# Fitting a minibinder to a SUKH-3 immunity protein

A loop phenylalanine sits in the middle of this binding site, with an arginine two residues along. The target is a SUKH-3 immunity protein from a Streptomycetaceae toxin-antitoxin system, and the binder has 67 residues.

Target sequence: MSGTDGRTGVPALREALGGAAEVEVHPFDPERACADYAEEGYQVTDRLREFLAAWGGLTVTWRFRGAETALTTATGPTLESTHAFPRSVGIWSRRLGQQVALVGTAFGTEEALLLAEDGDVLLVGDAGFQRVGRGFAEAVRRLVAADYDRTFFWPDPPTPAAG

Starting binder: LDPRFSLRLERIRRIGDRKERYVSIDDERNDPLIDFAVTVPADTPDDEVAEAIEAEAEARLARAAAR

Predicted complex (target, then binder):
């Protein structure tokens, strides 16, 4: 039956964060989440399925610049995000040269979290994109520690093979 | 609105007695730069929704430029 929770990396994430952040684990059904994503118009890739099984339904809260902030991978709040519409994700995937998927929100609702096929975690918001880190756990650690490259960029087209 | 940008109306979502209008600000290549929503009472007239969308788009572009 469904007694196995695939979010087995959460204890190590909590340990890596120490007392700097709280991790709340919500009830979560990866198959239902995939259906909800598809219903909203997002492509459900293998990378997104793997992410949801391992890291879906979490809220991480910490203090940033003297204020409380949070990120979440909970499906409802993520799909209610208005920073990464399905059309936008599709176009950004082409401009980044690899598929990206909407996986969460960060800094409350100010940013969307994207996961690239190569495992990079990106932030996107009104000022552009930022690269946070490779893999979800490392990306969360870097966000909480404020230890990531804050340079904004916009995706470029992929370099032509014969260019 | 600065003519280098255009607004693309994506969709509308009803939430009880309110509605969310989803909007993308596109650049001159029609690539999305900023996605946002405007939430208004469900019975808000179309011209008032359009004014709210334009005001929010200008505010977001101004904040993006200040960052």

All structures and binding effects here, however believable, are computed rather than measured. Each variant is compared with the parent sequence, the best design so far, which changes only when a variant beats it. Residues belong to the binder unless labelled as the target's.

## 1. R8E+D35T

Q: Imagine a binder differing from the parent sequence only by R8E+D35T. How does its affinity compare?

A: It is predicted to be far lower, with no reliable placement on the target. D35, on strand 3, hydrogen-bonds to target S88 and the backbone of target F85. Threonine may miss these partners, outweighing any benefit from removing R8's positive charge beside target R87.

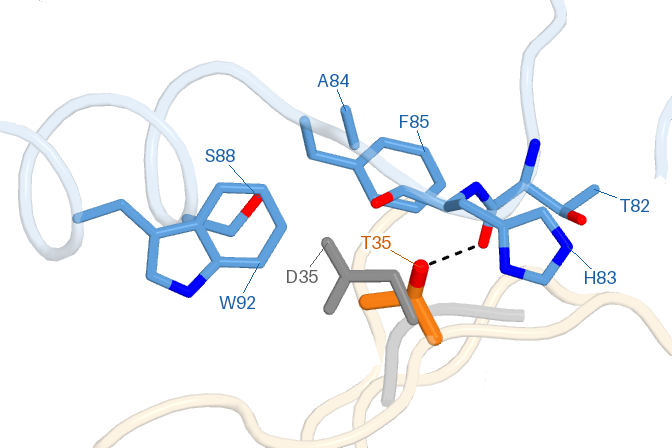
D35T near target H83, F85 and S88, with the old side chain gray, the new one orange and target residues blue. Each close-up shows one of several predicted models, with close polar atoms joined by dashes; some don't hold up in repeat predictions, and the text doesn't count them.

## 2. R8Y+I15L+Y22H+L33I

Q: Is R8Y+I15L+Y22H+L33I bad news for binding?

A: No, the prediction is good news, and this becomes the parent sequence. Y8, on strand 1, rests against target R87 without arginine's like charge, plausibly relieving repulsion. H22 and I33 keep their contacts with target F85 and W154 respectively, L15 makes no lasting contact, and R13 gains a hydrogen bond to target L79's backbone. No single mutation can claim the credit.

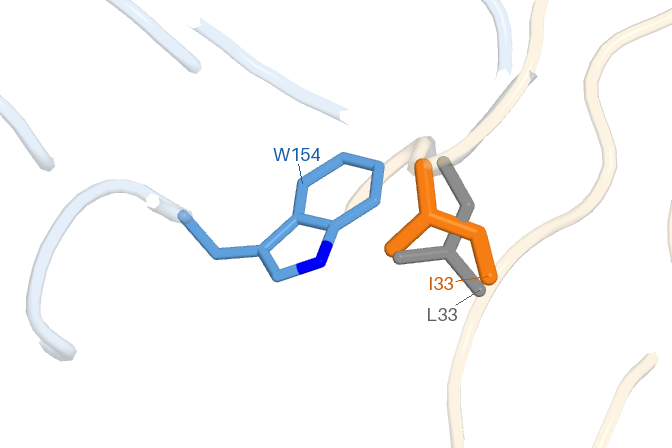
L33I beside target W154.

## 3. V23I+R60L

Q: Is V23I+R60L worth synthesizing for tighter binding?

A: No, it is predicted to bind far worse, and no convincing complex emerges. V23 only grazes target F85, whereas R60, on the helix, forms a salt bridge with target D126. Leucine cannot pair with that charge, making R60L the likelier cause.

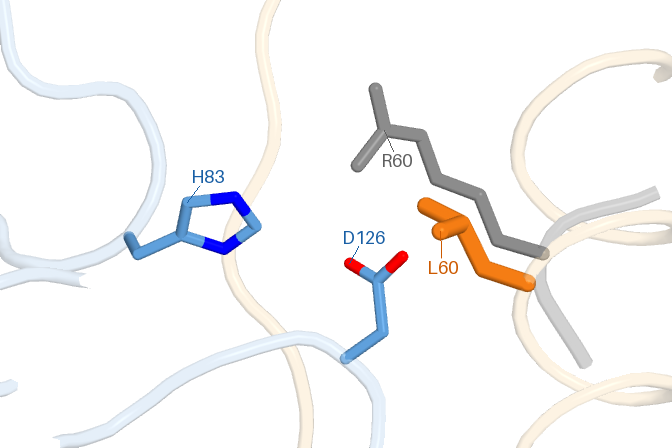
R60L near target H83 and D126.

## 4. R11K+D35P

Q: Is complex formation favoured or disfavoured by R11K+D35P?

A: Strongly disfavoured in the prediction, which leaves the binder's position uncertain. R11 hydrogen-bonds to target E40's backbone in the parent sequence, and lysine might do likewise. Proline seems more disruptive, removing D35's hydrogen-bonding carboxylate and possibly distorting strand 3.

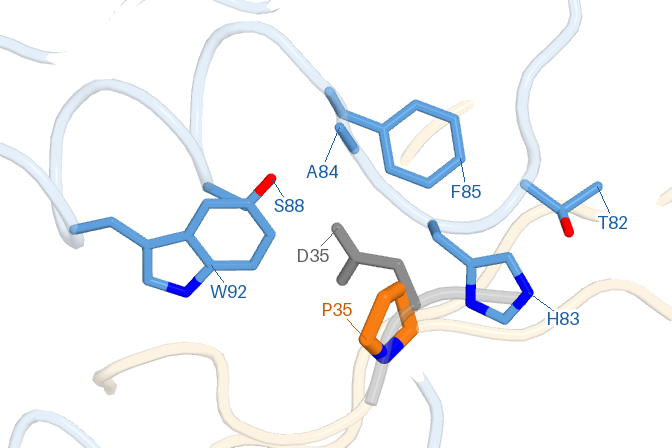
D35P near target H83, A84, F85 and S88.

## 5. E10M+P32Y

Q: Suppose the only change is E10M+P32Y. What happens to affinity?

A: Predicted affinity falls steeply, and no dependable binding mode remains. The loop residue P32 nestles against target S88, I91 and W92, where tyrosine may be too bulky. Methionine also forfeits E10's salt bridge with target R87.

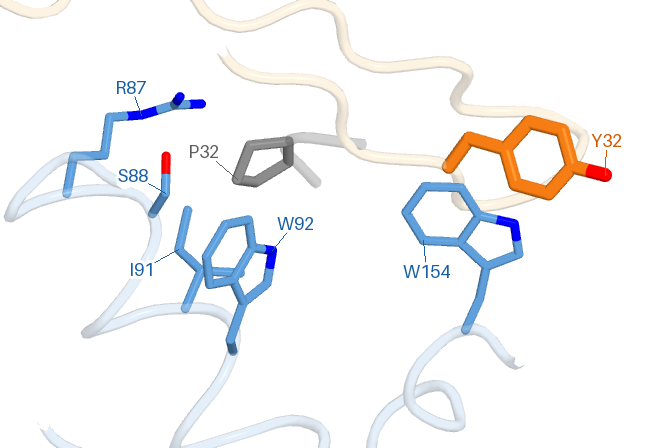
P32Y, overlaid on the parent's pose, near target S88, I91 and W92.

## 6. R13K+D35N

Q: Does R13K+D35N spell bad news for binding?

A: Yes, very bad news by prediction, with no trustworthy complex. In the parent sequence, R13 reaches target E40 and L79, and lysine preserves its charge. Asparagine keeps D35's shape but is neutral, hinting that the target backbone at F85 prefers a charged hydrogen-bond acceptor.

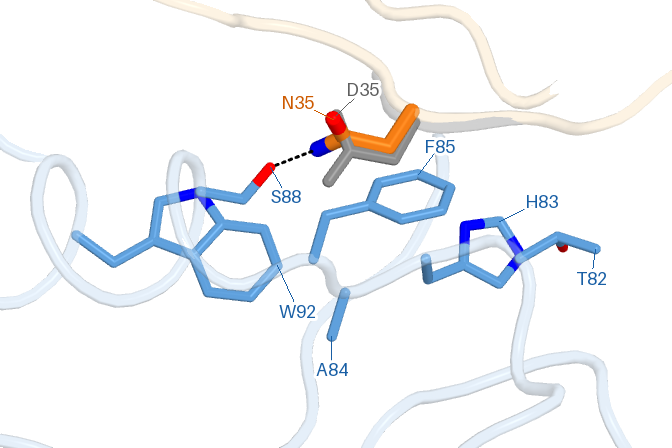
D35N near target H83, F85 and S88.

## 7. N30M+D31N+D35E+R60K

Q: Would making N30M+D31N+D35E+R60K be worthwhile for tighter binding?

A: No, expected binding is much weaker, and the binder finds no clear placement. The mutations touch N30's backbone hydrogen bond to target R87, D31's salt bridge with target R95, D35's hydrogen bonds and R60's pairing with target D126. Lost charge and altered reach could both contribute.

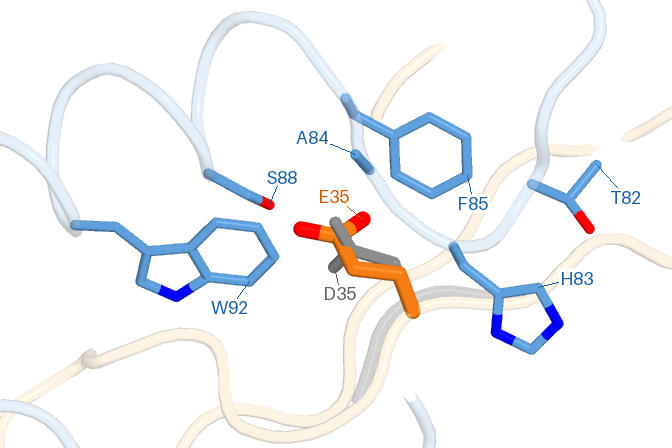
D35E, overlaid on the parent's pose, near target H83, F85 and S88.

## 8. E10N+R13K

Q: Does E10N+R13K favour or disfavour the complex?

A: It favours the modelled complex, and both strand 1 mutations carry forward. N10 still lies against target F85 but lacks E10's salt bridge to target R87. K13 keeps the bridge to target E40 and drops the hydrogen bond to target L79. These losses do not explain the gain, although K13's presence here points to D35N as the trouble in variant 6.

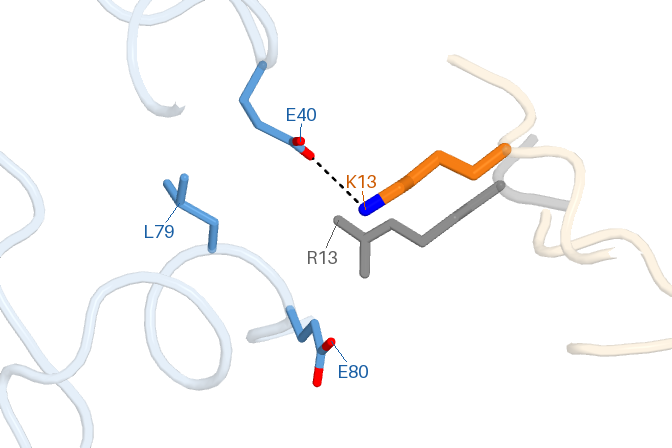
R13K near target E40, L79 and E80.

## 9. Y8R+D26L

Q: Picture the parent sequence with Y8R+D26L. How does affinity compare?

A: Computed affinity is lower. R8 puts a positive charge back beside target R87, while L26, on strand 2, gives up D26's salt bridge to that same arginine. Both plausibly make its surroundings less welcoming. N10 also loses contact with target F85.

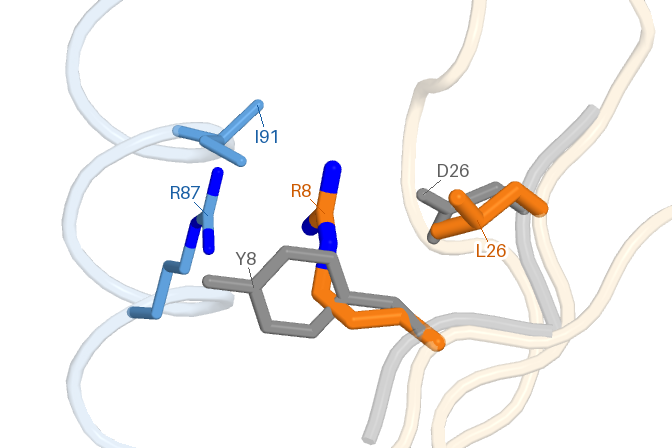
Y8R+D26L near target R87 and I91.

## 10. H22F+I33L

Q: May I ask whether H22F+I33L is bad news for binding?

A: Yes, predicted binding is far worse. F22 and L33 still touch target F85 and W154 respectively, and R63 gains a salt bridge with target D126. However, D35 loses its contact with target A84 and its hydrogen bond to target F85. Modest substitutions may thus disturb a bond elsewhere in the interface.

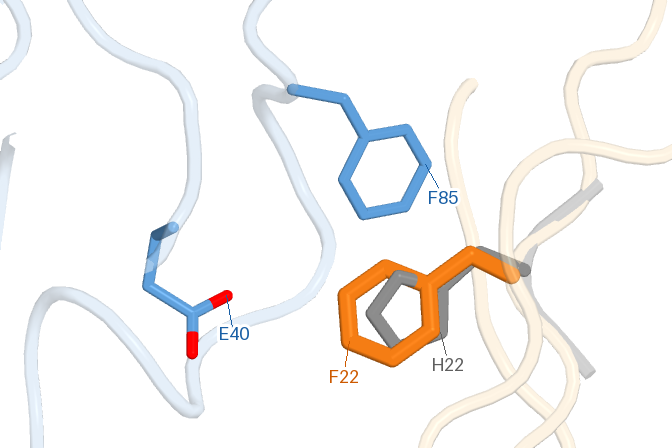
H22F near target E40 and F85.

## 11. I34Q+R67P

Q: If tighter binding is the goal, does I34Q+R67P merit synthesis?

A: No, it is expected to bind much more weakly. Q34 lies against target D126 as I34 does, but proline abandons the terminal R67's contacts with target A127 and F152, and D35 slips off target A84. Lost packing at the tail, or loss of a strand-favouring isoleucine, could be responsible.

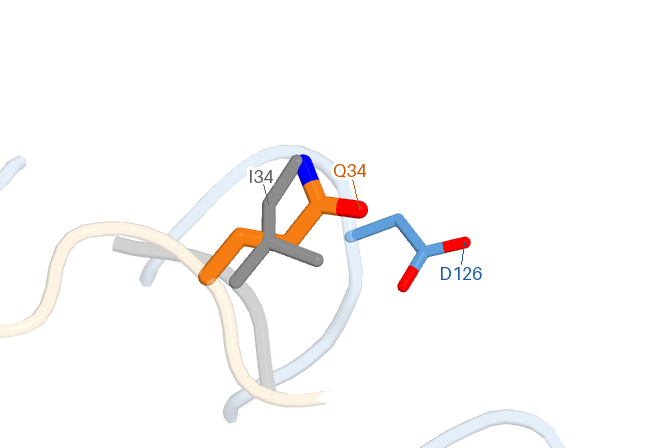
I34Q beside target D126.

## 12. D26N+D35Y+R60K+R67E

Q: Is association favoured or disfavoured by D26N+D35Y+R60K+R67E?

A: Heavily disfavoured, as modelled, with no credible bound arrangement. Tyrosine probably crowds D35's niche by target F85 and S88. The other mutations neutralize the partner of target R87, shorten that of target D126 and reverse the charge beside target F152, so blame cannot be assigned.

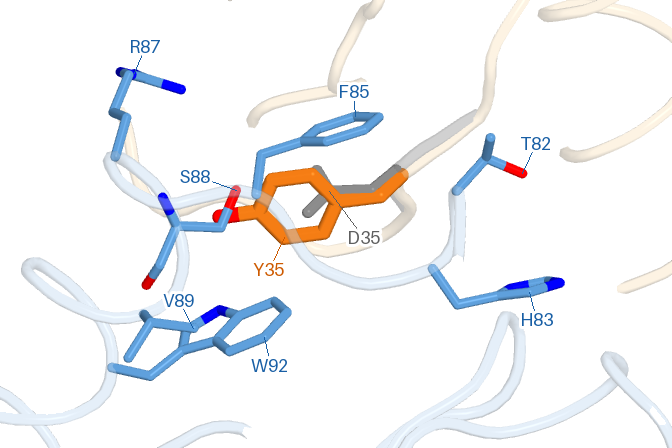
D35Y, overlaid on the parent's pose, near target F85, S88 and W92.

## 13. D31R+R60E

Q: Imagine introducing only D31R+R60E. Where does affinity end up?

A: Far below the parent's in the prediction, which yields no reliable complex. D31 pairs with target R95, and R60 with target D126. Reversing both charges probably turns attraction into repulsion at each site.

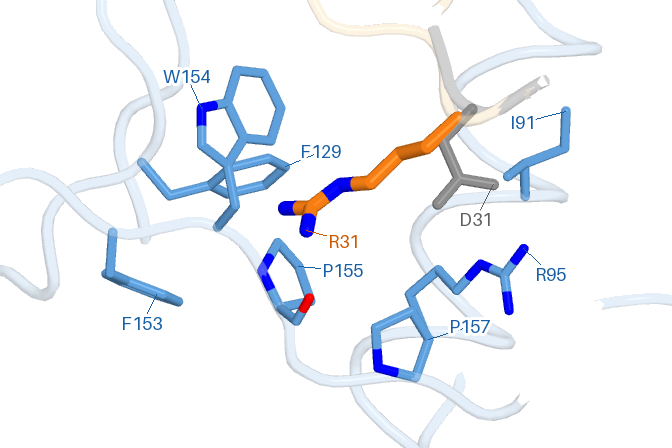
D31R, overlaid on the parent's pose, near target I91, R95 and W154.

## 14. H22K+I34N

Q: Is H22K+I34N bad news for the interaction?

A: Yes, predicted binding drops sharply, and the docking becomes uncertain. Lysine removes the ring that H22 sets against target F85. Asparagine replaces I34 beside target D126 with a polar residue less suited to a strand. Either could loosen the fit.

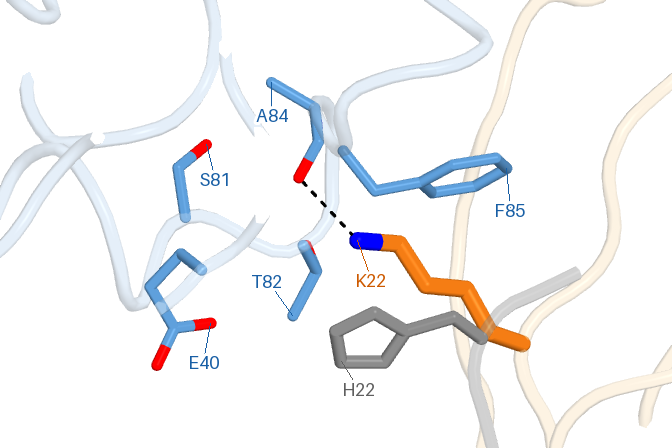
H22K near target E40, T82 and F85.

## 15. E20Q+R21Y

Q: Is E20Q+R21Y worth making for tighter binding?

A: Likely so: predicted binding improves, and this becomes the parent sequence. E20 only brushes target T82, and R21, Q20 and Y21 make no persistent target contact. D35 even loses its packing against target A84, so that contact appears dispensable. The contacts do not explain the gain, which might arise within strand 2 itself.

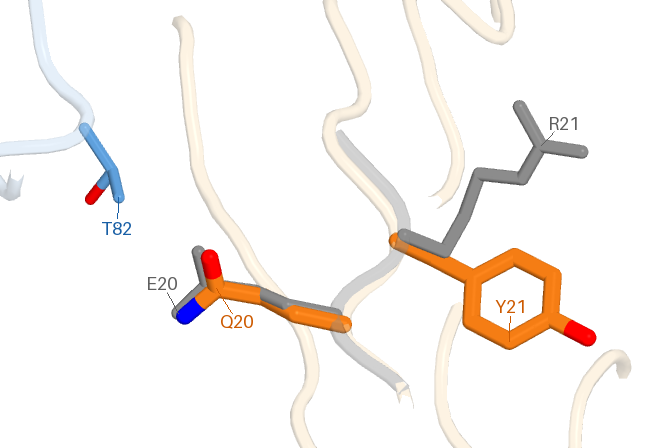
E20Q+R21Y with target T82.

## 16. N10M+I34Y

Q: Does N10M+I34Y favour or disfavour complex formation?

A: It is predicted to disfavour it greatly. M10 keeps target F85 and adds target P86, while Y34 keeps target D126 and adds target W154. More contact need not mean a better fit, and these contacts leave the decline unexplained.

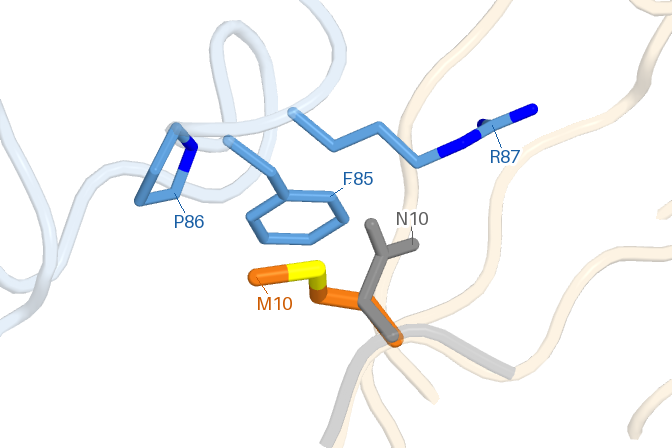
N10M near target F85, P86 and R87.

## 17. D26L+N30H+D35E+A37L

Q: Consider the parent sequence with D26L+N30H+D35E+A37L. How does its affinity compare?

A: Modelled affinity is far lower. E35 preserves D35's hydrogen bonds and adds one to target A84's backbone, while L37 reaches target F85 as well as T82. But the salt bridge from position 26 and the backbone hydrogen bond from position 30, both to target R87, disappear. So does F36's backbone pairing with target T82, suggesting that the longer side chains push strand 3 out of place.

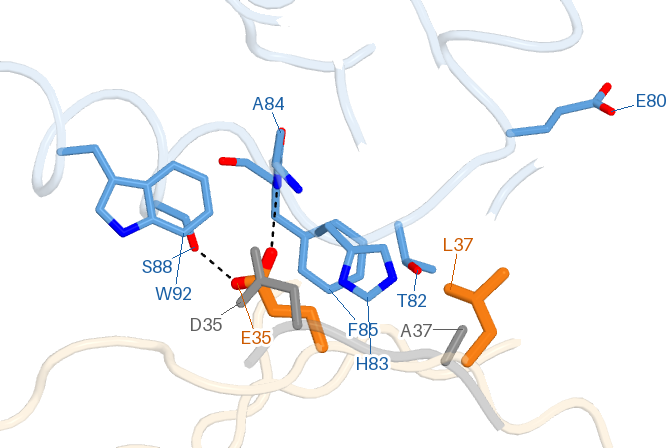
D35E+A37L near target T82, A84, F85 and S88.

## What the target wants

The best design is variant 15, which carries R8Y+E10N+R13K+I15L+E20Q+R21Y+Y22H+L33I and is predicted to bind far better than the starting binder.

Final binder: LDPRFSLYLNRIKRLGDRKQYHVSIDDERNDPIIDFAVTVPADTPDDEVAEAIEAEAEARLARAAAR

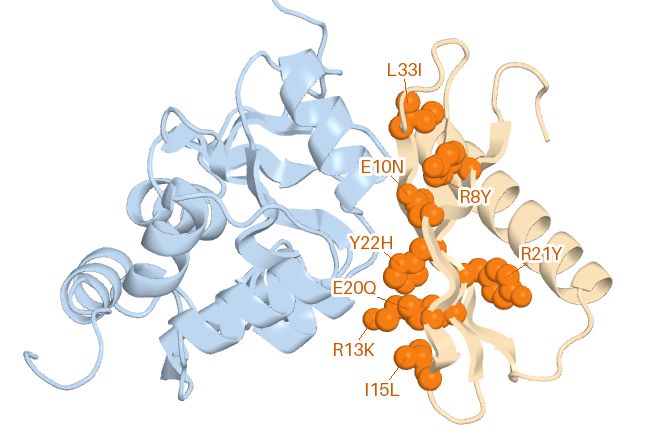
The final complex, with the target pale blue, the binder pale orange and side chains that differ from the start as orange spheres.

The predictions favour a strand 3 held close to the target's T82–F85 loop, with F36 pairing backbone to backbone and aspartate at 35 bonding to target F85 and S88. Every variant replacing D35 fares far worse, although each carries other mutations too. For packing, they favour P32 against target I91 and W92, I33 against target W154, I34 against target D126, a small A37, N10 and H22 around target F85, and R67 against target A127 and F152.

Around this centre, they favour complementary charges: D26 and D31 for target R87 and R95, R11 and K13 for target E40, and R60 for target D126, with a neutral Y8 beside target R87. They argue against bulk at 32, 34 or 35, positive charge next to target R87, and removing or reversing the charges at 26, 31 and 60. Since no mutation is tested alone, each of these preferences remains an inference.